# Fitting a nanobody to a RapZ C-terminal domain

How can a binder cover a surface where aromatic and aliphatic side chains lie among charges and exposed backbone groups? Burying the oily parts is favorable, but each polar group that loses its water needs a new partner. That is the problem at this site on a RapZ C-terminal domain-containing protein from Actinomycetota.

Target sequence: MQVSVMSFGFKHGVPADVDMVLDCRFLPNPHWVEELRPQTGKDEPVRDYVLGSDLAQGFLDGLDGLLDVLLPAFRAEGKAYLTVAFGCTGGRHRAVAISEEVARRLRDKGLQLGVSHRDVSRDP

Starting nanobody sequence: QVQLQESGGGLVQPGGSLRLSCAASGFTISRNYMYWVRQAPEKGLEWVSVIVLNSGATYYADSVKGRFTVSRDNAKNTLYLQMNSLKPEDAAQYYCAKEPLSDSKLNFDVRGQGTQVTVSS

Structure prediction before any mutation:
């Protein structure tokens, strides 16, 4: 089974043909921190800001538990492709940071996967 | 119950320095994003600085960058703002806050009385 993780901005539309969509807009928004606003979720300061809360860590831990059930179950069903999409308003900060961390955690479990950031280079 | 008490404000000449303190109780500052915000008369709250939860990284508004330094003492559960090279536009009531803004939370959660900074010529 081929697994993909992607990020997107809700203002640019929810992606079609994905298996899971998770809304990250409940997380701390770097837009309100002047220094972080022009950066992206691929930059260490934005990643640190977004992931640095107990709320973000609790979300990631809960998702790890869910995927530990779903990935083997979908593999046993013969599913060829699985795409997990993360969204925030613009798709530049929170969704990007979360997608990179989810991918890192899955790779640490031995999974080979692709990561894409649909809207990371789009204008605000 | 969460309490925040700001202190250390006062009257200072332009170019002077002050150190603000924010004593926290009912929560642990090292487990929270900690912010300094300020309010001048007839203005809304202005973000000044943040210290991030786990890394302790700090960020500043452009208007204060290079002049102000935020820090914390986790053992004393206290946040500080060292203000150097003070200007008349820095005169405001200063507050600390712990909750970050999101898409649904658009206002800092100010809980203390604040501390007044006055800069006189």
């Amino acid at each position: 089974m081929q697994v993909s993780v992607m990020s997107f901005g809700f203002k640019h539309g929810v992606p079609a043909d994905v298996d899971m969509v998770l809304d990250c807009r409940f997380l701390p928004n770097p837009h309100w921190v002047e220094e972080l606003r022009p950066q992206t979720g691929k930059d260490e300061p934005v990643r640190d800001y977004v992931l640095g809360s107990d709320l973000a860590q609790g979300f990631l831990d809960g998702l790890d538990g869910l995927l530990d059930v779903l990935l083997p179950a979908f593999r046993a069903e013969g599913k060829a492709y699985l795409t997990v999409a993360f969204g925030c308003t613009g798709g530049r900060h929170r969704a990007v940071a979360i997608s990179e961390e989810v991918a890192r955690r899955l790779r640490d479990k031995g999974l080979q996967l692709g990561v894409s950031h649909r809207d990371v280079s789009r204008d605000p | 119950q969460v309490q925040l008490q700001e202190s250390g404000g006062g009257l200072v000449q332009p170019g002077g320095s002050l150190r603000l303190s924010c004593a926290a109780s009912g929560f642990t500052i090292s487990r929270n994003y900690m912010y300094w915000v300020r309010q001048a008369p007839e203005k809304g709250l202005e973000w000044v600085s943040v210290i991030v939860l786990n890394s302790g990284a700090t960020y500043y508004a452009d208007s204060v960058k290079g002049r102000f330094t935020v820090s914390r003492d986790n053992a004393k559960n206290t946040l500080y703002l060292q203000m150097n090279s003070l200007k008349p536009e820095d005169a405001a009531q200063y507050y600390c806050a712990k909750e970050p803004l999101s898409d649904s939370k658009l206002n800092f959660d100010v809980r203390g009385q604040g501390t007044q900074v006055t800069v006189s010529s």

All structures and effects on binding are computed, with outcomes judged from a modelled interface rather than measured. Each mutant is built on and compared with the incumbent, the best design so far. Numbering is sequential along each chain and follows no antibody scheme; CDR1, CDR2 and CDR3 are the nanobody's binding loops.

## p.Tyr33His

Is p.Tyr33His expected to keep, gain or lose binding? It is predicted to gain a great deal, and becomes the incumbent.

In CDR1, tyrosine lies against target Tyr49, Gly52 and Ser53, hydrogen bonding to the backbones of Tyr49 and Ser53. Histidine keeps the Tyr49 interactions, gives up the others and reaches target Pro28. The smaller ring may simply sit more comfortably here.

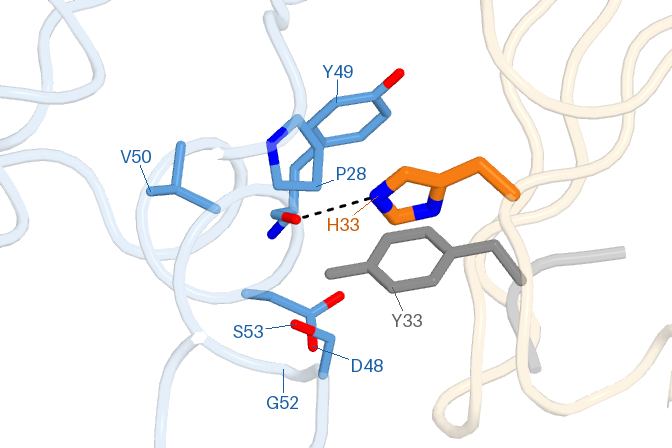
p.Tyr33His near target Pro28, Tyr49 and Ser53, with the old side chain gray, the new one orange and target residues blue. The close-ups each come from a single predicted structure, whose polar contacts are dashed; only those that persist from model to model count as bonds in the text.

## p.Pro100Phe

How does p.Pro100Phe compare with the incumbent? Its predicted affinity falls short.

Phenylalanine in CDR3 rests against target Trp32, which proline only grazes, while binder Asn54 loses its hydrogen bond to the target's Gly52 backbone. Proline's restraint on the loop may be worth more than the aromatic contact.

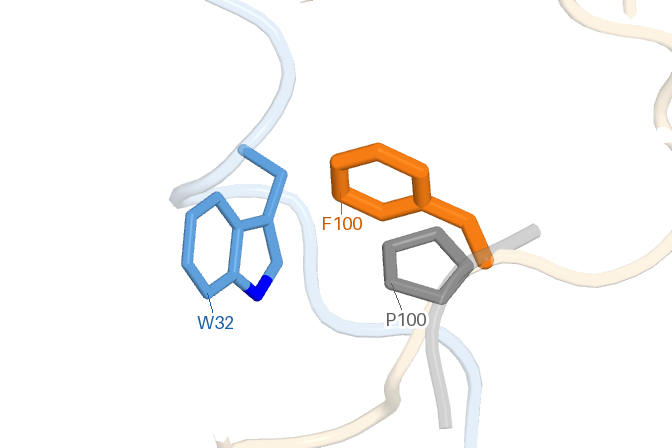
p.Pro100Phe beside target Trp32.

## p.Val52Ile

Does p.Val52Ile reduce predicted affinity? Yes, sharply.

Both side chains meet target Tyr49 from CDR2, so the contacts do not explain the drop. There may be too little room for an extra carbon.

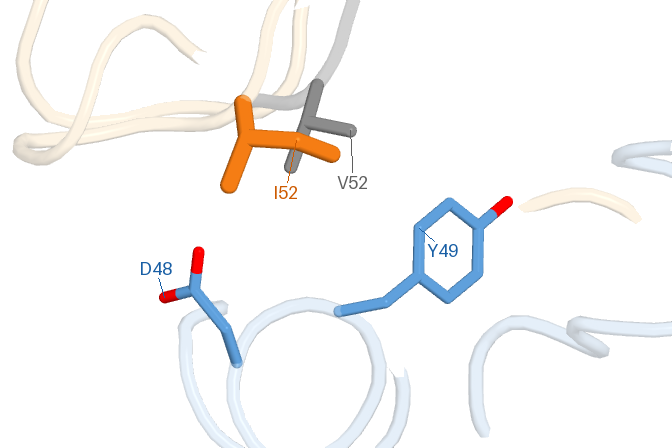
p.Val52Ile beside target Asp48 and Tyr49.

## p.Tyr35Ile

Should p.Tyr35Ile keep, gain or lose binding? It is expected to lose some.

The CDR1 tyrosine hydrogen bonds to target Tyr49. Isoleucine, shorter and without a hydroxyl, makes no lasting contact with the target, which probably accounts for the loss.

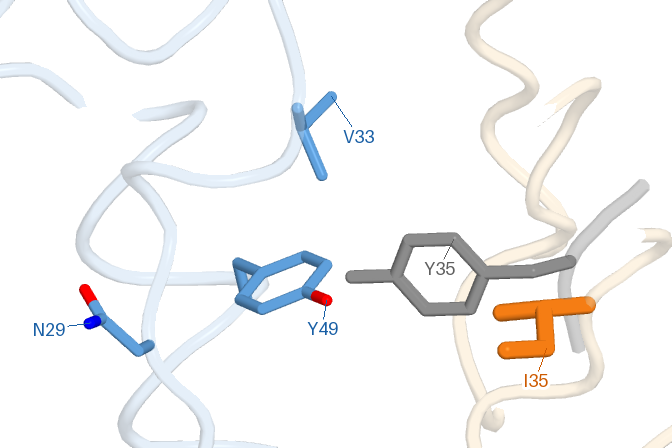
p.Tyr35Ile with target Asn29, Val33 and Tyr49.

## p.Asp103Tyr

Where does p.Asp103Tyr stand against the incumbent? It trails in computed affinity.

The CDR3 aspartate forms a salt bridge with target Arg94 and hydrogen bonds to Asn29 and Thr89. Tyrosine instead lies along target Leu27, Pro28 and Asn29, its backbone bonding to Asn29 and Trp32. These contacts apparently cannot replace a well-paired negative charge.

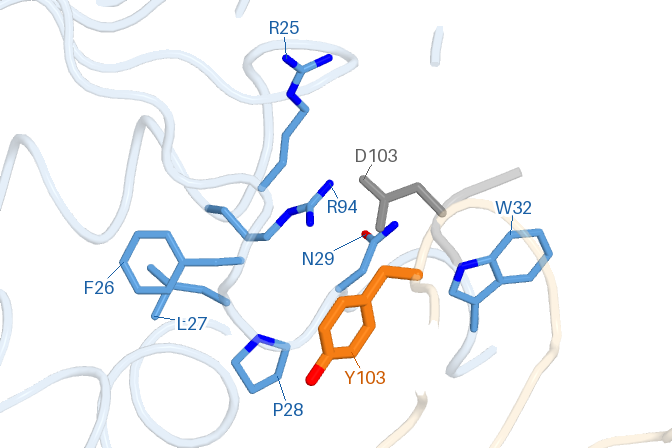
p.Asp103Tyr with target Leu27, Pro28, Asn29, Trp32 and Arg94.

## p.His33Asn

Does p.His33Asn weaken modelled binding? Yes, by a wide margin.

Asparagine preserves this CDR1 position's packing and hydrogen bond with target Tyr49 but no longer reaches target Pro28. The hydrogen bond alone seems insufficient without the surface that histidine's ring supplies.

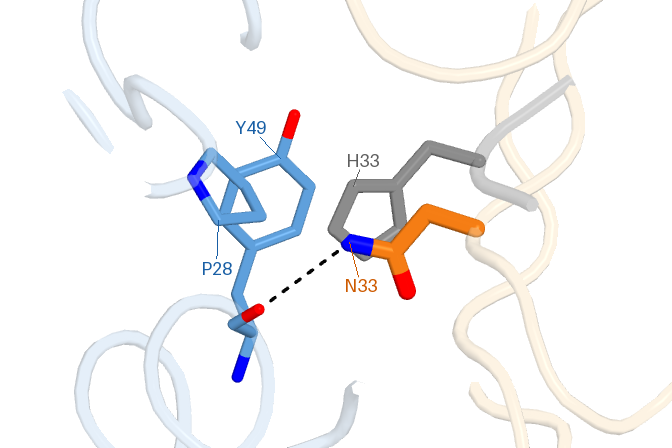
p.His33Asn beside target Pro28 and Tyr49.

## p.Ser104Tyr

Is binding likely to hold, rise or fall with p.Ser104Tyr? It is predicted to fall.

The CDR3 serine only brushes target Trp32. Tyrosine hydrogen bonds to target Asp23 and leans on Arg25 and Phe26, while binder Pro100 and Leu101 also gain contacts. The broader interface leaves the poorer result unexplained.

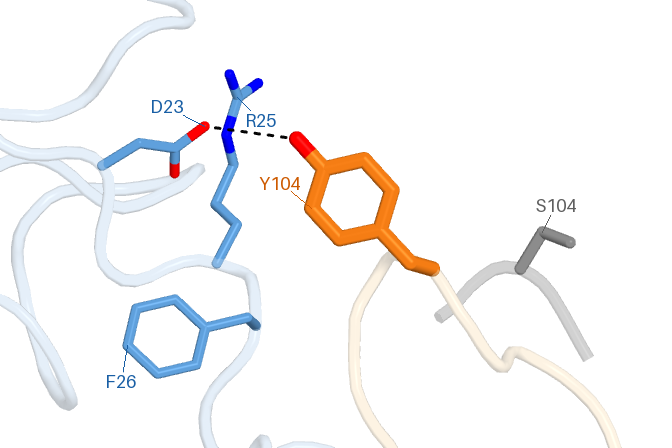
p.Ser104Tyr near target Asp23, Arg25 and Phe26, with the old binder laid onto the new pose.

## p.Tyr59Trp

How does p.Tyr59Trp fare against the incumbent? It falls far short in predicted affinity.

Tyrosine in CDR2 covers target Val33, Glu35 and Leu36. Tryptophan keeps these and adds Pro45, but accommodating its larger ring may strain the surrounding fit.

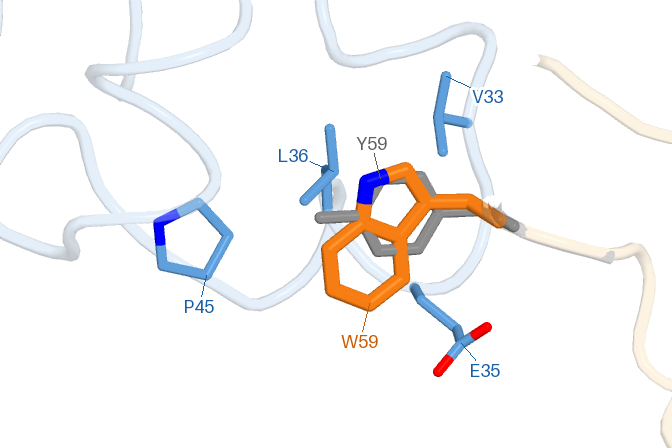
p.Tyr59Trp with target Val33, Glu35, Leu36 and Pro45.

## p.Val52Leu

Does p.Val52Leu lower computed affinity? Yes, greatly.

Leucine retains valine's contact with target Tyr49 and extends to Asp48. Since isoleucine also fares badly at this CDR2 position, added bulk is a likelier cause than where the side chain branches.

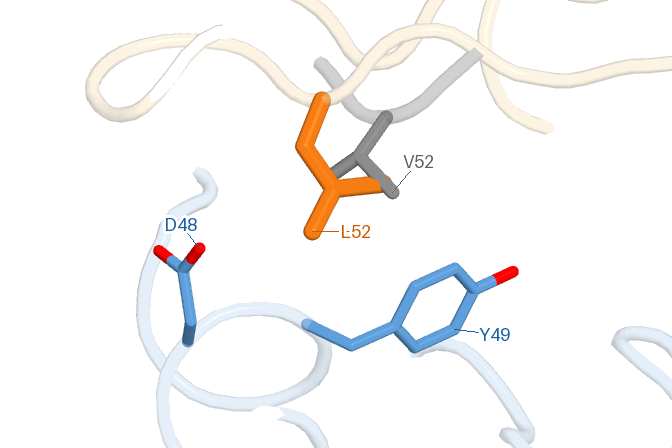
p.Val52Leu beside target Asp48 and Tyr49.

## p.Leu53Gly

Is p.Leu53Gly expected to keep, gain or lose binding? A gain is predicted, and it joins p.Tyr33His in the incumbent.

The CDR2 leucine rests on target Gly52 and Ser53, whereas glycine hardly reaches Gly52. Binder Arg31 now meets target Asp54, with a hydrogen bond between their backbones, and binder His33 reaches target Gly52, although binder Trp47, Val50 and Asn54 lose contacts. Removing the side chain may let CDR1 settle closer.

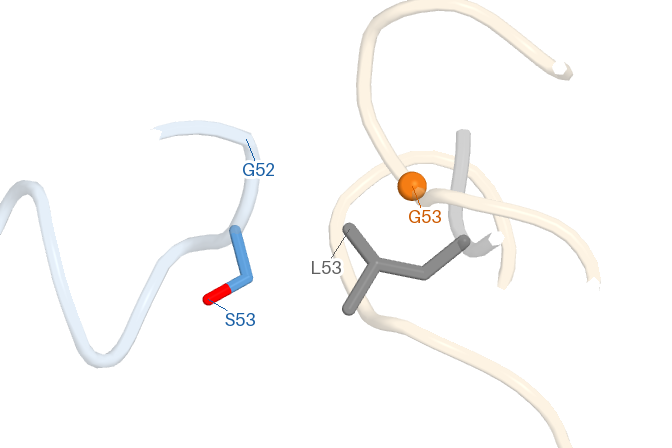
p.Leu53Gly beside target Gly52 and Ser53.

## p.Ser102Thr

How does p.Ser102Thr compare in affinity? It is predicted to match the incumbent closely and is not carried forward.

Both residues hydrogen bond to target Trp32 through the CDR3 backbone. Threonine also touches target Phe26, with no evident benefit.

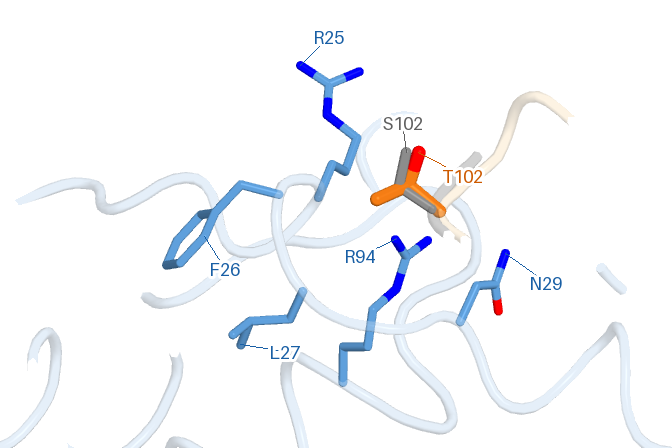
p.Ser102Thr near target Arg25, Phe26 and Asn29.

## p.His33Trp

Does p.His33Trp reduce expected affinity? Yes, severely.

Tryptophan keeps histidine's contacts with target Pro28, Tyr49 and Gly52, including the hydrogen bond, and adds Val50 and Ser53. As with the original tyrosine, a large ring may keep CDR1 from seating well.

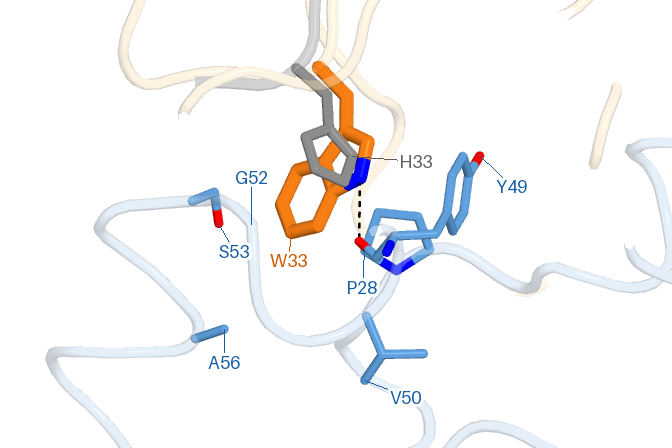
p.His33Trp with target Pro28, Tyr49, Val50, Gly52 and Ser53.

## p.Ser102Met

Should binding hold, improve or decline with p.Ser102Met? It is predicted to decline.

The CDR3 backbone hydrogen bond to target Trp32 disappears, and methionine finds no stable partner. Binder Asp62 and Leu106 gain contacts, apparently without compensating. Unlike serine or threonine, a long side chain may shift the loop.

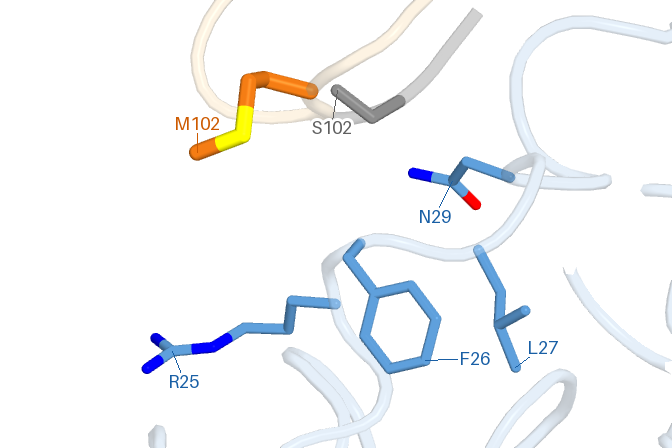
p.Ser102Met near target Arg25, Phe26, Leu27 and Asn29.

## p.Ser55Asn

Where does p.Ser55Asn stand beside the incumbent? Its modelled affinity is lower.

Either CDR2 residue hydrogen bonds to target Asp48, but with asparagine, binder Val52 loses touch with that aspartate. Making the bond with a longer side chain may hold the loop farther out.

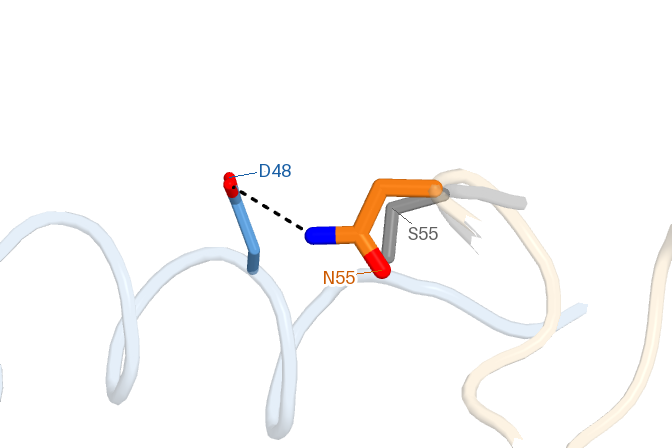
p.Ser55Asn beside target Asp48.

## p.Asn54Tyr

Does p.Asn54Tyr reduce predicted affinity? No, it raises it, and the mutation joins the incumbent.

Tyrosine keeps asparagine's packing and backbone-to-backbone hydrogen bond with target Gly52. From CDR2 it also spreads over target Ser53 and Gln57, hydrogen bonding to the backbones of Ser53 and Asp54 and to the Asp54 side chain. A ring tipped with a hydroxyl plausibly suits this patch by covering surface while satisfying polar groups.

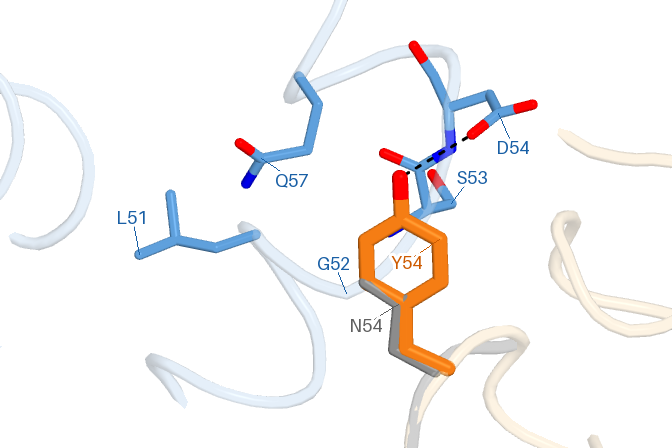
p.Asn54Tyr with target Gly52, Ser53, Asp54 and Gln57.

## p.His33Val

Is p.His33Val likely to keep, gain or lose binding? A loss is predicted.

Valine in CDR1 still touches target Pro28 and Tyr49, but misses Gly52, and its side chain cannot hydrogen bond to the Tyr49 backbone. Binder Leu101 and Ser102 also lose hydrogen bonds. Among the residues tried here, histidine seems best at combining modest size, packing and polarity.

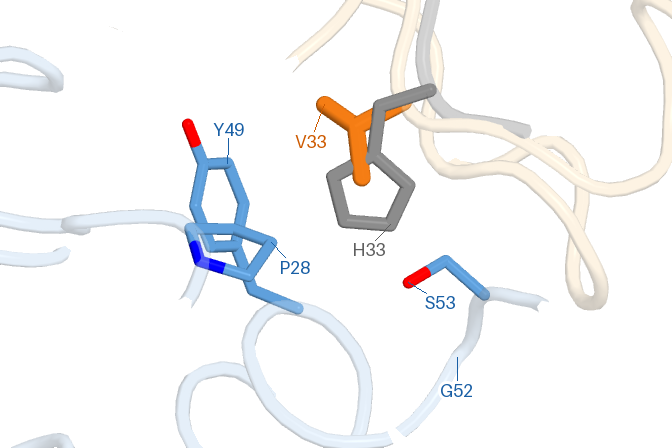
p.His33Val with target Pro28, Tyr49 and Gly52.

## p.Tyr59Val

How does p.Tyr59Val compare with the incumbent? It falls short in expected affinity.

Valine keeps this CDR2 position's contacts with target Val33 and Glu35 but misses Leu36. With tryptophan also disfavored, tyrosine appears to offer enough reach without excess bulk.

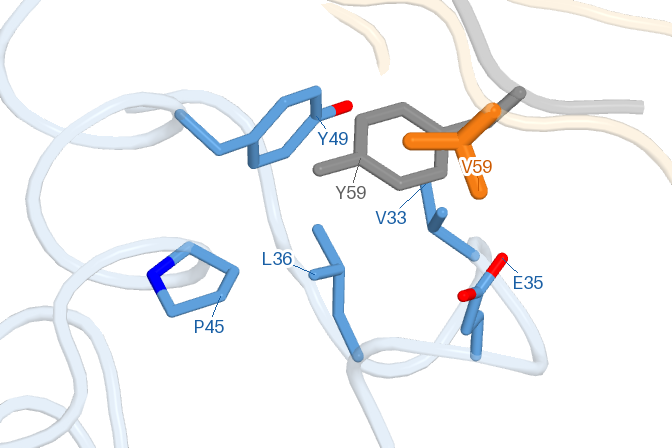
p.Tyr59Val with target Val33, Glu35 and Leu36.

## What does this target want from a binder?

The best design overall is p.Tyr33His+p.Leu53Gly+p.Asn54Tyr. Its interface is modelled with confidence, and it is predicted to bind far better than the starting nanobody.

Final sequence: QVQLQESGGGLVQPGGSLRLSCAASGFTISRNHMYWVRQAPEKGLEWVSVIVGYSGATYYADSVKGRFTVSRDNAKNTLYLQMNSLKPEDAAQYYCAKEPLSDSKLNFDVRGQGTQVTVSS

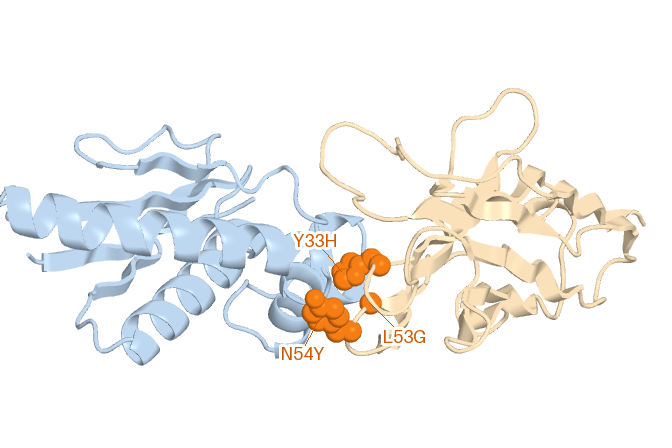
The final complex, with the target pale blue, the binder pale orange and side chains that differ from the start as orange spheres.

Along the target's stretch from Asp48 to Gln57, the predictions favor a close fit from compact binder residues: histidine at 33, valine at 52, glycine at 53 and serine at 55. They favor tyrosine where reach appears useful, at binder position 35 to hydrogen bond with target Tyr49, at 54 to engage target Ser53 and Asp54, and at 59 to cover target Val33, Glu35 and Leu36. In CDR3 they favor proline at 100, serine or threonine at 102, serine at 104, and aspartate at 103 to pair with target Arg94.

The predictions argue most strongly against extra bulk at binder positions 33, 52 and 59, and against asparagine at 33. They also discourage giving up well-matched polar partners or judging a mutation by its added contacts, since several side chains here touch more of the target yet are predicted to bind less well.